Engineer: The target is a RelE/ParE family type II toxin from Pseudonocardiales: MTYKIEVDPEARDQIRGLPPALLNALGEVMSMLELTPWHGAPFVAANPDGSVRQIVFGHGGTTVVVYMILEHQLRVDVLKVMWVG

The starting antibody Fv is: VH: QVQLVQSGAEVKKPGSSVKVSCKASGGSSKFIPISWVRQAPGQGLEWMGWIFLFVGITNYAQKFQGRVIITADESSNTAYMELNSLKSEDTAVYYCAKGSSYRDSSFGFDGPPALDIWGQGTMVTVSS VL: DIVLTQTPLSLPVSLGDQASISCRSSQSLLHSDGNTYLHWYLQKPGQSPKLLIYKVSNRFSGVPDRFSGSGSGTDFTLKISRVEAEDLGVYFCSQTNDDLSTTFGAGTKLELK

Computed backbone of the complex, before any changes:
């Protein structure tokens, strides 16, 4: 069962700003979102079953993907890709 | 598993251009950079540049700056490499290749990967 | 720009020999993250290159354990403990920069005596 990835305009712009060395790591995250998006941590800790999730990646945890799972549509909307660098 | 399939061989005259396609399939192939590497007959490998299909970001080797144009069609998941002002020394096999793209619960993996999946190559012959 | 120098350019062997191929970089490949992004490829006649070793010493999936990589800084070595017919071809070392630009060595042809 595979989820369709949609990338919001803000997240698309943020991906354009990533260091190239992180692009393969982003690809691994996107592959996980297609198959097992519920593996990500809740975005709001007080709402552990919430559909808004996050994944930290990059050496030293420098990058965060924030996304929403639309389970009924088998779709993941990537909302933000934030790099601290 | 990602697979890369390239367009067929081409014979070109000096001064013309060639456009080689590389269709990526499987996995999250649009979110991974695709590199172009060429090899003249009996010679070594020469990196030309890469493109990130999803947003069309490119990087070109200095040697090819101004002659190579790498583009993408996100909807067909296809990268294109166009080499202009062809010379006989541009006779080569042109490969597309990508770095590692596997699912791993550890998202702390490091740095730029090796090229683990290669297309079959496209022979471009430049002759009078 | 980084230059990778391979020696030898041609390595004649008999089957069952040990083979050793050197790759020397014009500058240290030690990354600030502690990794070294030096890789080895084999290209058999008429085929695309195939990844053998990544990050100095890691065998890629399906690569036999007779292949080993070692080295640090500027000096790297690929060893084949017991050459088989399927190992014949051209070996390339390669390095990848943070902007994903890539450099290849000129190659070492492993061929029968």
């Amino acid at each position: 069962m595979t989820y369709k990835i949609e990338v919001d305009p803000e997240a698309r712009d943020q991906i354009r700003g990533l260091p190239p060395a992180l692009l393969n790591a982003l690809g691994e995250v996107m592959s996980m979102l297609e198959l097992t998006p519920w593996h990500g941590a809740p975005f709001v800790a007080a709402n552990p079953d919430g559909s808004v999730r996050q994944i930290v990646f990059g050496h030293g945890g420098t990058t965060v993907v924030v996304y929403m799972i639309l389970e009924h549509q088998l779709r993941v909307d990537v909302l933000k890709v934030m790099w601290v660098g | 598993q990602v697979q890369l399939v390239q367009s067929g061989a081409e014979v070109k005259k000096p001064g013309s251009s060639v456009k080689v396609s590389c269709k990526a399939s499987g996995g999250s192939s649009k979110f991974i950079p695709i590199s172009w590497v060429r090899q003249a007959p009996g010679q070594g490998l020469e990196w030309m540049g890469w493109i990130f299909l999803f947003v069309g970001i490119t990087n070109y080797a200095q040697k090819f700056q101004g002659r190579v144009i790498i583009t993408a069609d996100e909807s067909s998941n296809t990268a294109y490499m166009e080499l202009n002002s062809l010379k006989s020394e541009d006779t080569a096999v042109y490969y597309c290749a990508k770095g590692s793209s596997y699912r791993d619960s550890s998202f702390g993996f490091d740095g730029p990967p090796a090229l683990d999946i290669w297309g079959q190559g496209t022979m471009v012959t430049v002759s009078s | 720009d980084i230059v990778l120098t391979q020696t030898p350019l041609s390595l004649p062997v008999s089957l069952g020999d040990q083979a050793s191929i050197s790759c020397r970089s014009s500058q240290s490949l030690l990354h600030s993250d502690g990794n070294t992004y030096l890789h080895w490829y084999l290209q058999k006649p008429g085929q695309s290159p195939k990844l053998l070793i990544y990050k100095v010493s890691n065998r890629f999936s399906g690569v036999p354990d007779r292949f080993s990589g070692s080295g640090s800084g500027t000096d790297f070595t690929l060893k084949i403990s017991r050459v088989e017919a399927e190992d014949l071809g051209v070996y390339f070392c390669s390095q990848t920069n943070d902007d994903l630009s890539t450099t290849f060595g000129a190659g070492t042809k492993l061929e029968l005596k």

How does it sit?

Analyst: Every structure and binding outcome here is computed, not measured. Numbering is sequential along each chain; binder residues carry VH or VL, and unlabelled residues are the target's. CDR-H1 lies against helical Leu23, Met30 and Ser31. CDR-H2 covers Val7 on a strand and helical Arg12, Ile15 and Arg16, while framework VH Glu74 forms a salt bridge with Arg12. CDR-H3 reaches from Asn24 to the His59 loop. VL touches Pro20, Ala21 and His59.

Engineer: Does VH p.Ile57Tyr make this a better binder?

Analyst: No, a worse one by prediction. In CDR-H2, isoleucine rests against Arg16. Tyrosine keeps that contact, reaches Leu23 and hydrogen-bonds to the Arg16 and Leu18 backbone. However, contacts elsewhere with Met30 and Ile55 disappear, so accommodating the ring may cost more than it earns.

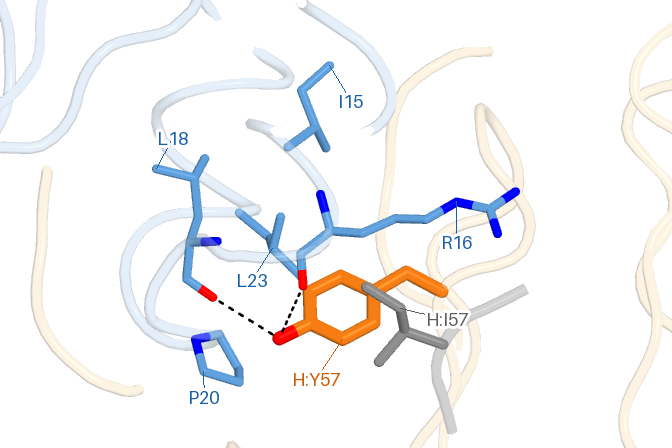
VH p.Ile57Tyr near Arg16, Leu18 and Leu23, with the old side chain gray, the new one orange and target residues blue. Each close-up shows one of several predicted models, with close polar atoms joined by dashes; only those that persist from model to model count as bonds in the text.

Engineer: Does the VH p.Pro113Leu variant lose or gain affinity relative to the incumbent?

Analyst: It loses predicted affinity. This CDR-H3 proline sits against Asn24, which leucine only grazes, and CDR-H1 loses contacts with Val7, Leu23 and Met30. Proline's rigid ring may help hold the loop in shape.

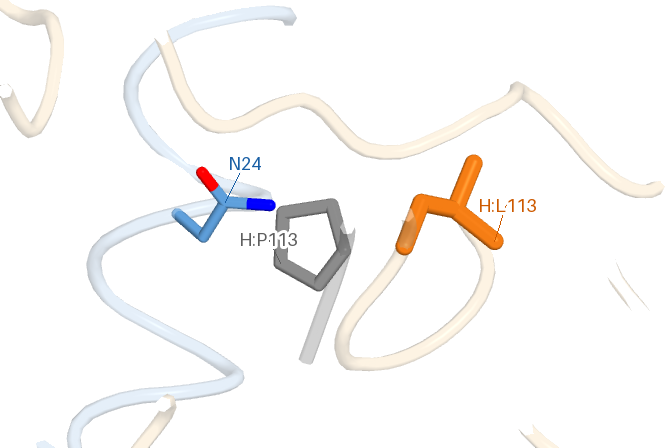
VH p.Pro113Leu beside Asn24.

Engineer: Characterise the outcome of VH p.Ile32Ser with VH p.Phe54Glu.

Analyst: Impaired binding is predicted. VH 32, in CDR-H1, makes only glancing contact either way. In CDR-H2, glutamate keeps phenylalanine's Val7 contact and backbone hydrogen bond to Arg12, but trades packing on Arg12 and Ile15 for Met30. A charge may suit this greasy patch poorly, though either edit could be responsible.

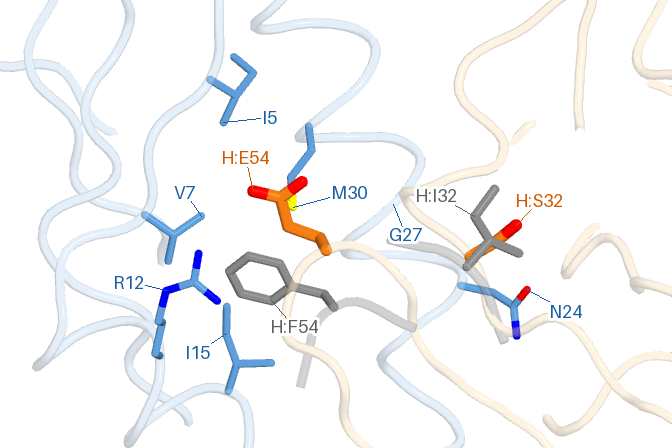
VH p.Ile32Ser and VH p.Phe54Glu among Val7, Arg12, Ile15, Asn24 and Met30.

Engineer: Estimate whether VH p.Phe54Leu with VH p.Ser101Ala improves, impairs or maintains binding.

Analyst: It likely improves predicted binding, and this variant becomes the incumbent. Leucine covers less than phenylalanine but keeps Val7 and the Arg12 backbone bond, while neighbouring VH Phe52 gains Leu26. In CDR-H3, serine only brushes Glu28, whereas alanine nestles against Asn24 and Ala25. Compact nonpolar groups may fit better, but neither edit can take sole credit.

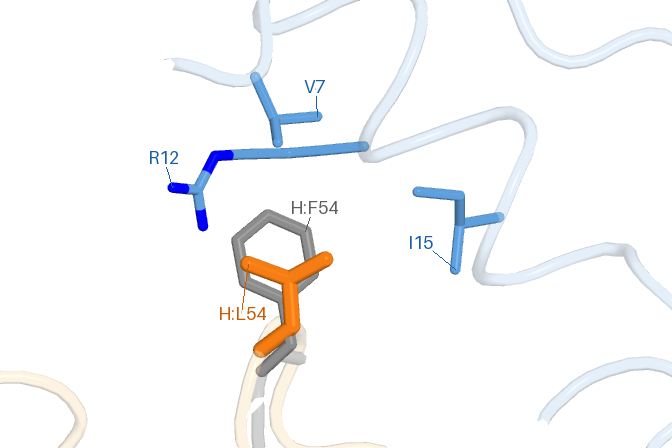
VH p.Phe54Leu beside Val7, Arg12 and Ile15.

Engineer: Determine whether VH p.Val55Ile retains, exceeds or falls short of the incumbent's binding.

Analyst: It falls short in the prediction. This CDR-H2 valine touches Arg12, Ile15 and Arg16; isoleucine loses Arg16. The extra carbon perhaps spoils a close fit against the helix.

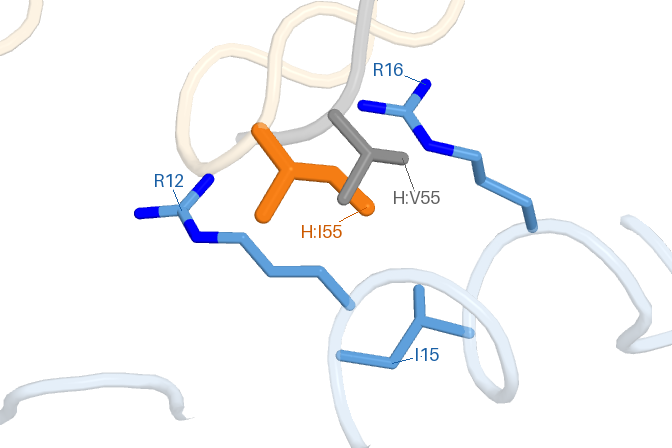
VH p.Val55Ile facing Arg12, Ile15 and Arg16.

Engineer: Does binding survive VH p.Pro33Tyr intact?

Analyst: No, it is expected to weaken. In CDR-H1, proline meets Leu23 and Asn24, but tyrosine keeps only Asn24. VH Phe52 also loses Leu26, and VH Ala101 loses Asn24, suggesting that the large ring crowds its neighbours.

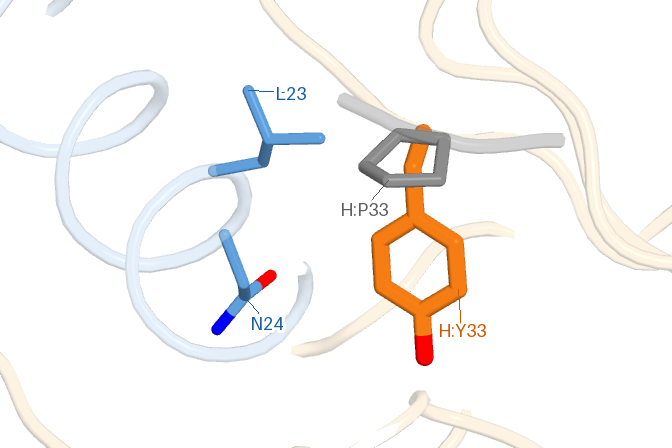
VH p.Pro33Tyr near Leu23 and Asn24.

Engineer: Does VH p.Gly108Tyr make a better binder?

Analyst: Yes, by prediction, and it joins the incumbent. This CDR-H3 glycine has no lasting target contact. Tyrosine lies against Ala25 and Glu28, and its backbone hydrogen-bonds to that of Gly58. VH Asp110 and VH Gly111 gain bonds to the His59 and Ala21 backbone, respectively. The ring plausibly fills unused space and steadies the loop.

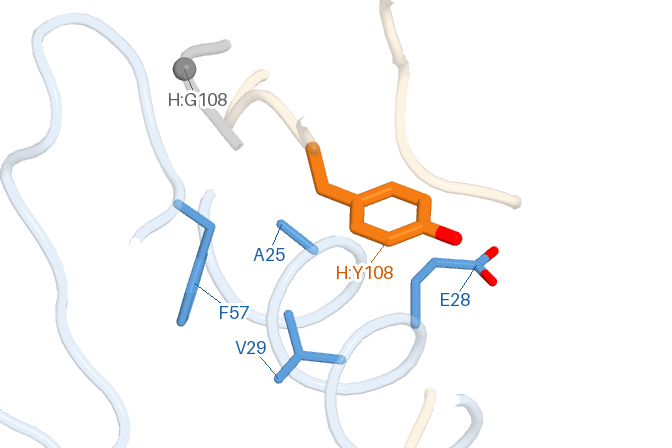
VH p.Gly108Tyr near Ala25, Glu28 and Phe57, with the old binder laid onto the new pose.

Engineer: Does the VH p.Phe31Ser variant lose or gain affinity?

Analyst: It loses a great deal of predicted affinity. In the incumbent, this CDR-H1 ring spans Ile5, Gly27, Met30 and Glu34; serine reaches only Met30. A new salt bridge between VH Arg103 and Glu28 apparently cannot replace that broad coverage.

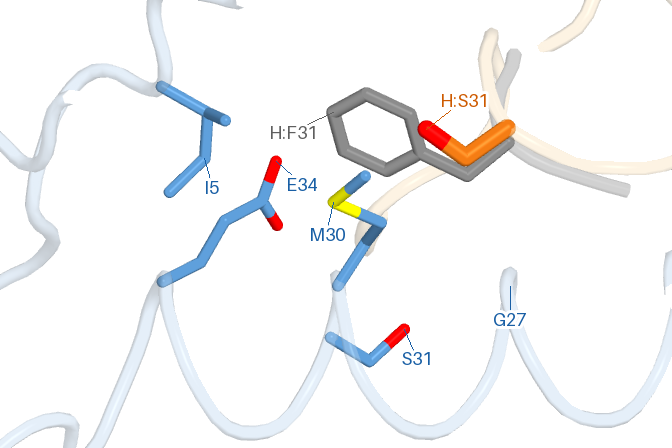
VH p.Phe31Ser facing Ile5, Gly27, Met30 and Glu34.

Engineer: Characterise the outcome of VH p.Leu54Asp.

Analyst: Severely impaired binding is predicted. Aspartate keeps the backbone bond to Arg12 and adds a salt bridge with it, but gives up leucine's Val7 contact. VH Phe31 and VH Phe52 lose packing too. As with the glutamate variant, I infer that stripping water from an acid is costly beside this nonpolar patch.

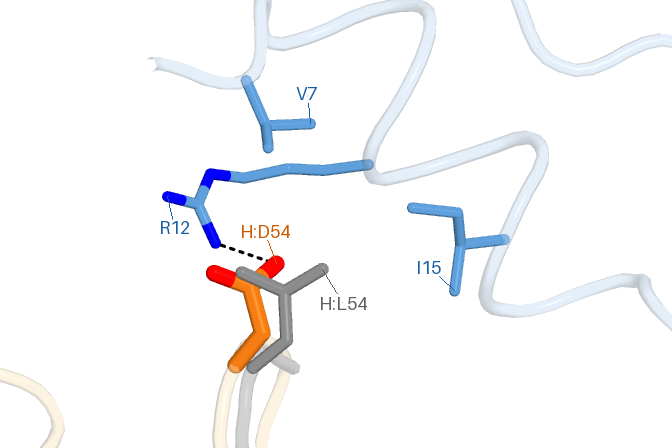
VH p.Leu54Asp beside Val7, Arg12 and Ile15.

Engineer: Estimate whether VH p.Phe31Leu improves, impairs or maintains binding.

Analyst: It likely impairs predicted binding. Like serine, leucine keeps Met30 but loses Ile5, Gly27 and Glu34. Being hydrophobic seems insufficient without the ring's reach and flat face.

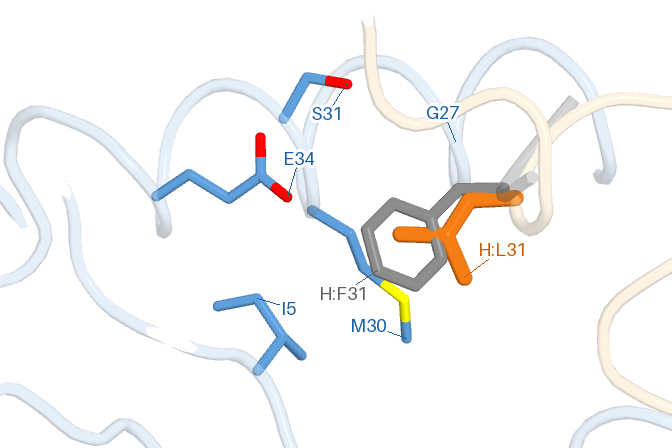
VH p.Phe31Leu near Ile5, Gly27, Met30 and Glu34.

Engineer: Determine whether VH p.Ala101His retains, exceeds or falls short of the incumbent's binding.

Analyst: It is computed to fall short. Histidine exchanges alanine's Asn24 and Ala25 contacts for Glu28, while VH Phe31 and VH Phe52 lose some of their hold. The space against the helix probably suits something smaller.

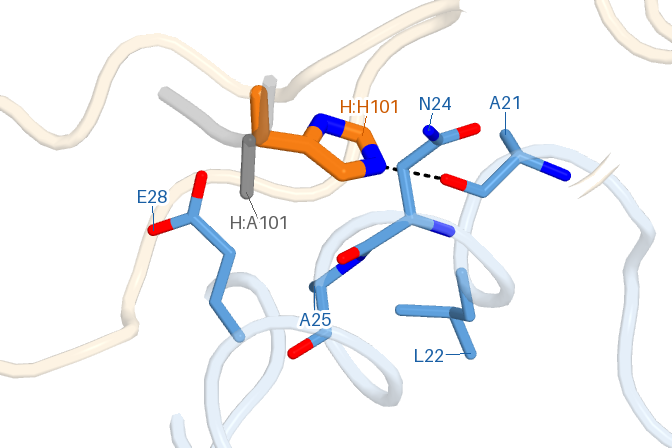
VH p.Ala101His near Asn24, Ala25 and Glu28.

Engineer: Does binding survive VH p.Phe52Gly intact?

Analyst: No, it weakens sharply in the prediction. This CDR-H2 phenylalanine covers Ile15, Leu23 and Leu26, while glycine holds none of them. Removing the ring presumably leaves a hydrophobic cavity that new contacts elsewhere cannot offset.

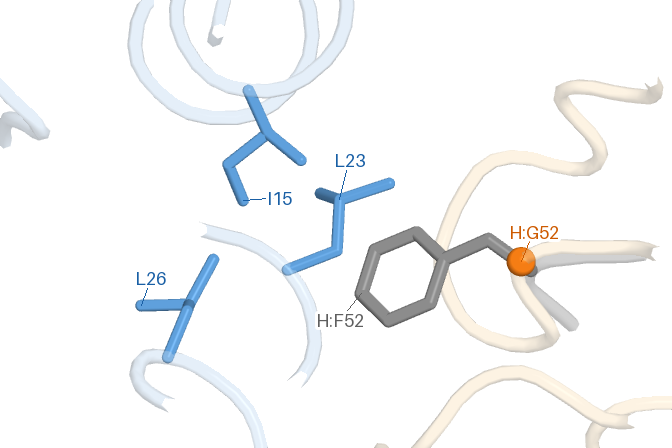
VH p.Phe52Gly facing Ile15, Leu23 and Leu26.

Engineer: Do VH p.Pro113Lys and VL p.Leu100Phe together make a better binder?

Analyst: No, a far worse one is predicted. Lysine keeps proline's Asn24 contact and forms a salt bridge with Glu28. In CDR-L3, phenylalanine extends leucine's Pro20 contact to Ala21 and Asn24. But the binder shifts, with VH Pro33 leaving Leu23 and VH Ala101 leaving Asn24 and Ala25. Added bulk or lost loop rigidity may unseat it; the edits' effects cannot be separated.

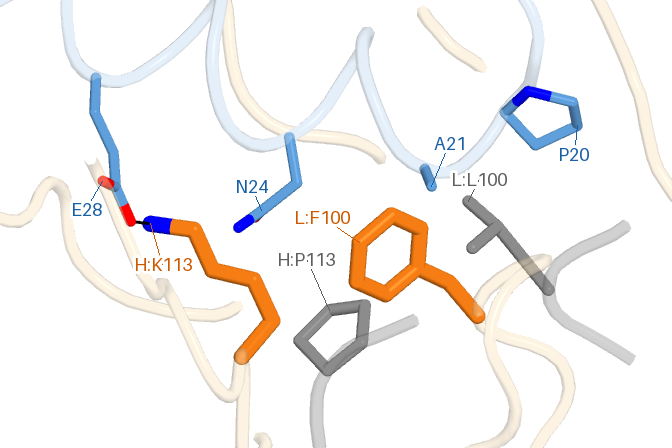
VH p.Pro113Lys and VL p.Leu100Phe around Pro20, Ala21, Asn24 and Glu28.

Engineer: Does the VH p.Phe31Tyr variant lose or gain affinity?

Analyst: Neither: predicted affinity is about the same, so the incumbent keeps phenylalanine. Tyrosine retains Gly27, Met30 and Glu34, swaps Ile5 for Ser31, and hydrogen-bonds to Glu34. The ring appears to matter, while the hydroxyl brings no clear benefit.

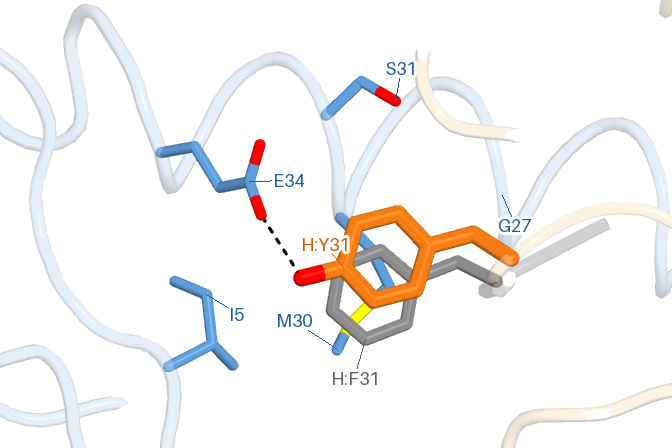
VH p.Phe31Tyr near Ile5, Gly27, Met30, Ser31 and Glu34.

Engineer: Characterise the outcome of VH p.Pro33Ile.

Analyst: Improved binding is predicted, so the edit is carried forward. Isoleucine drops proline's Asn24 contact but, unlike tyrosine, keeps Leu23, and VH Ala101 gains Glu28. A branched aliphatic group may fit Leu23 more snugly, though the contacts alone don't explain the gain.

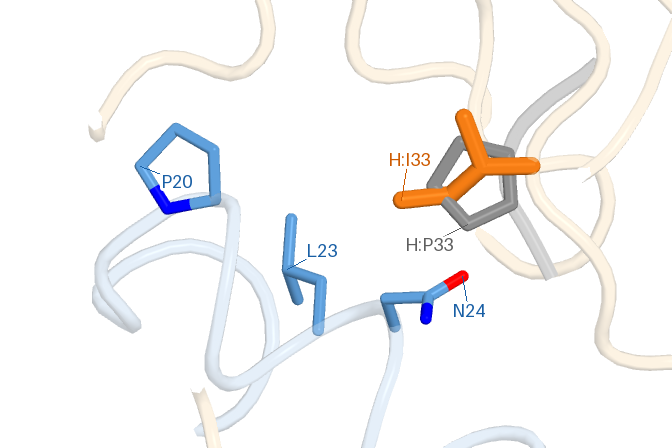
VH p.Pro33Ile near Pro20, Leu23 and Asn24.

Engineer: Which design is best overall?

Analyst: The one combining VH p.Pro33Ile, p.Phe54Leu, p.Ser101Ala and p.Gly108Tyr. It is predicted to bind far better than the start, with a confidently modelled interface. Its sequence is: VH: QVQLVQSGAEVKKPGSSVKVSCKASGGSSKFIIISWVRQAPGQGLEWMGWIFLLVGITNYAQKFQGRVIITADESSNTAYMELNSLKSEDTAVYYCAKGSAYRDSSFYFDGPPALDIWGQGTMVTVSS VL: DIVLTQTPLSLPVSLGDQASISCRSSQSLLHSDGNTYLHWYLQKPGQSPKLLIYKVSNRFSGVPDRFSGSGSGTDFTLKISRVEAEDLGVYFCSQTNDDLSTTFGAGTKLELK

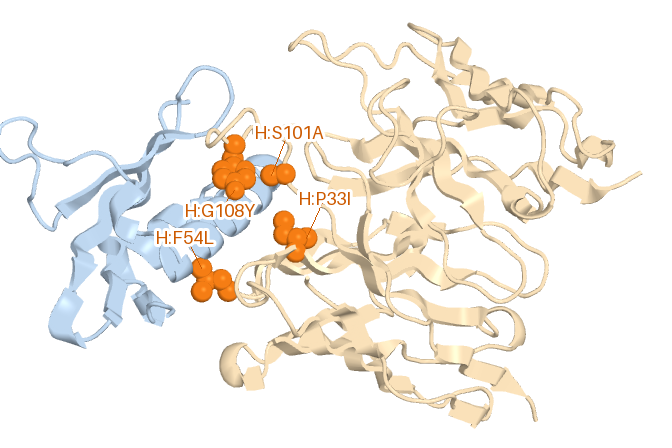
The whole final complex, with the target pale blue, the binder pale orange and side chains that differ from the start as orange spheres.

Engineer: What does this target want from a binder?

Analyst: The predictions favor well-fitted nonpolar packing along its helices. That means aromatic rings at VH 31 over Gly27 and Met30, at VH 52 over Ile15 and Leu23, and at VH 108 over Ala25 and Glu28, with backbone bonding to Gly58. They favor aliphatic side chains nearby: isoleucine at VH 33 and VH 57, valine at VH 55 and, supported as a pair, leucine at VH 54 and alanine at VH 101. Proline remains preferred at VH 113.

They argue against shrinking the rings at VH 31 and VH 52, placing acids at VH 54, or putting large rings at VH 33, VH 57 and VH 101. A new salt bridge or hydrogen bond appears to be a poor trade when it costs existing packing.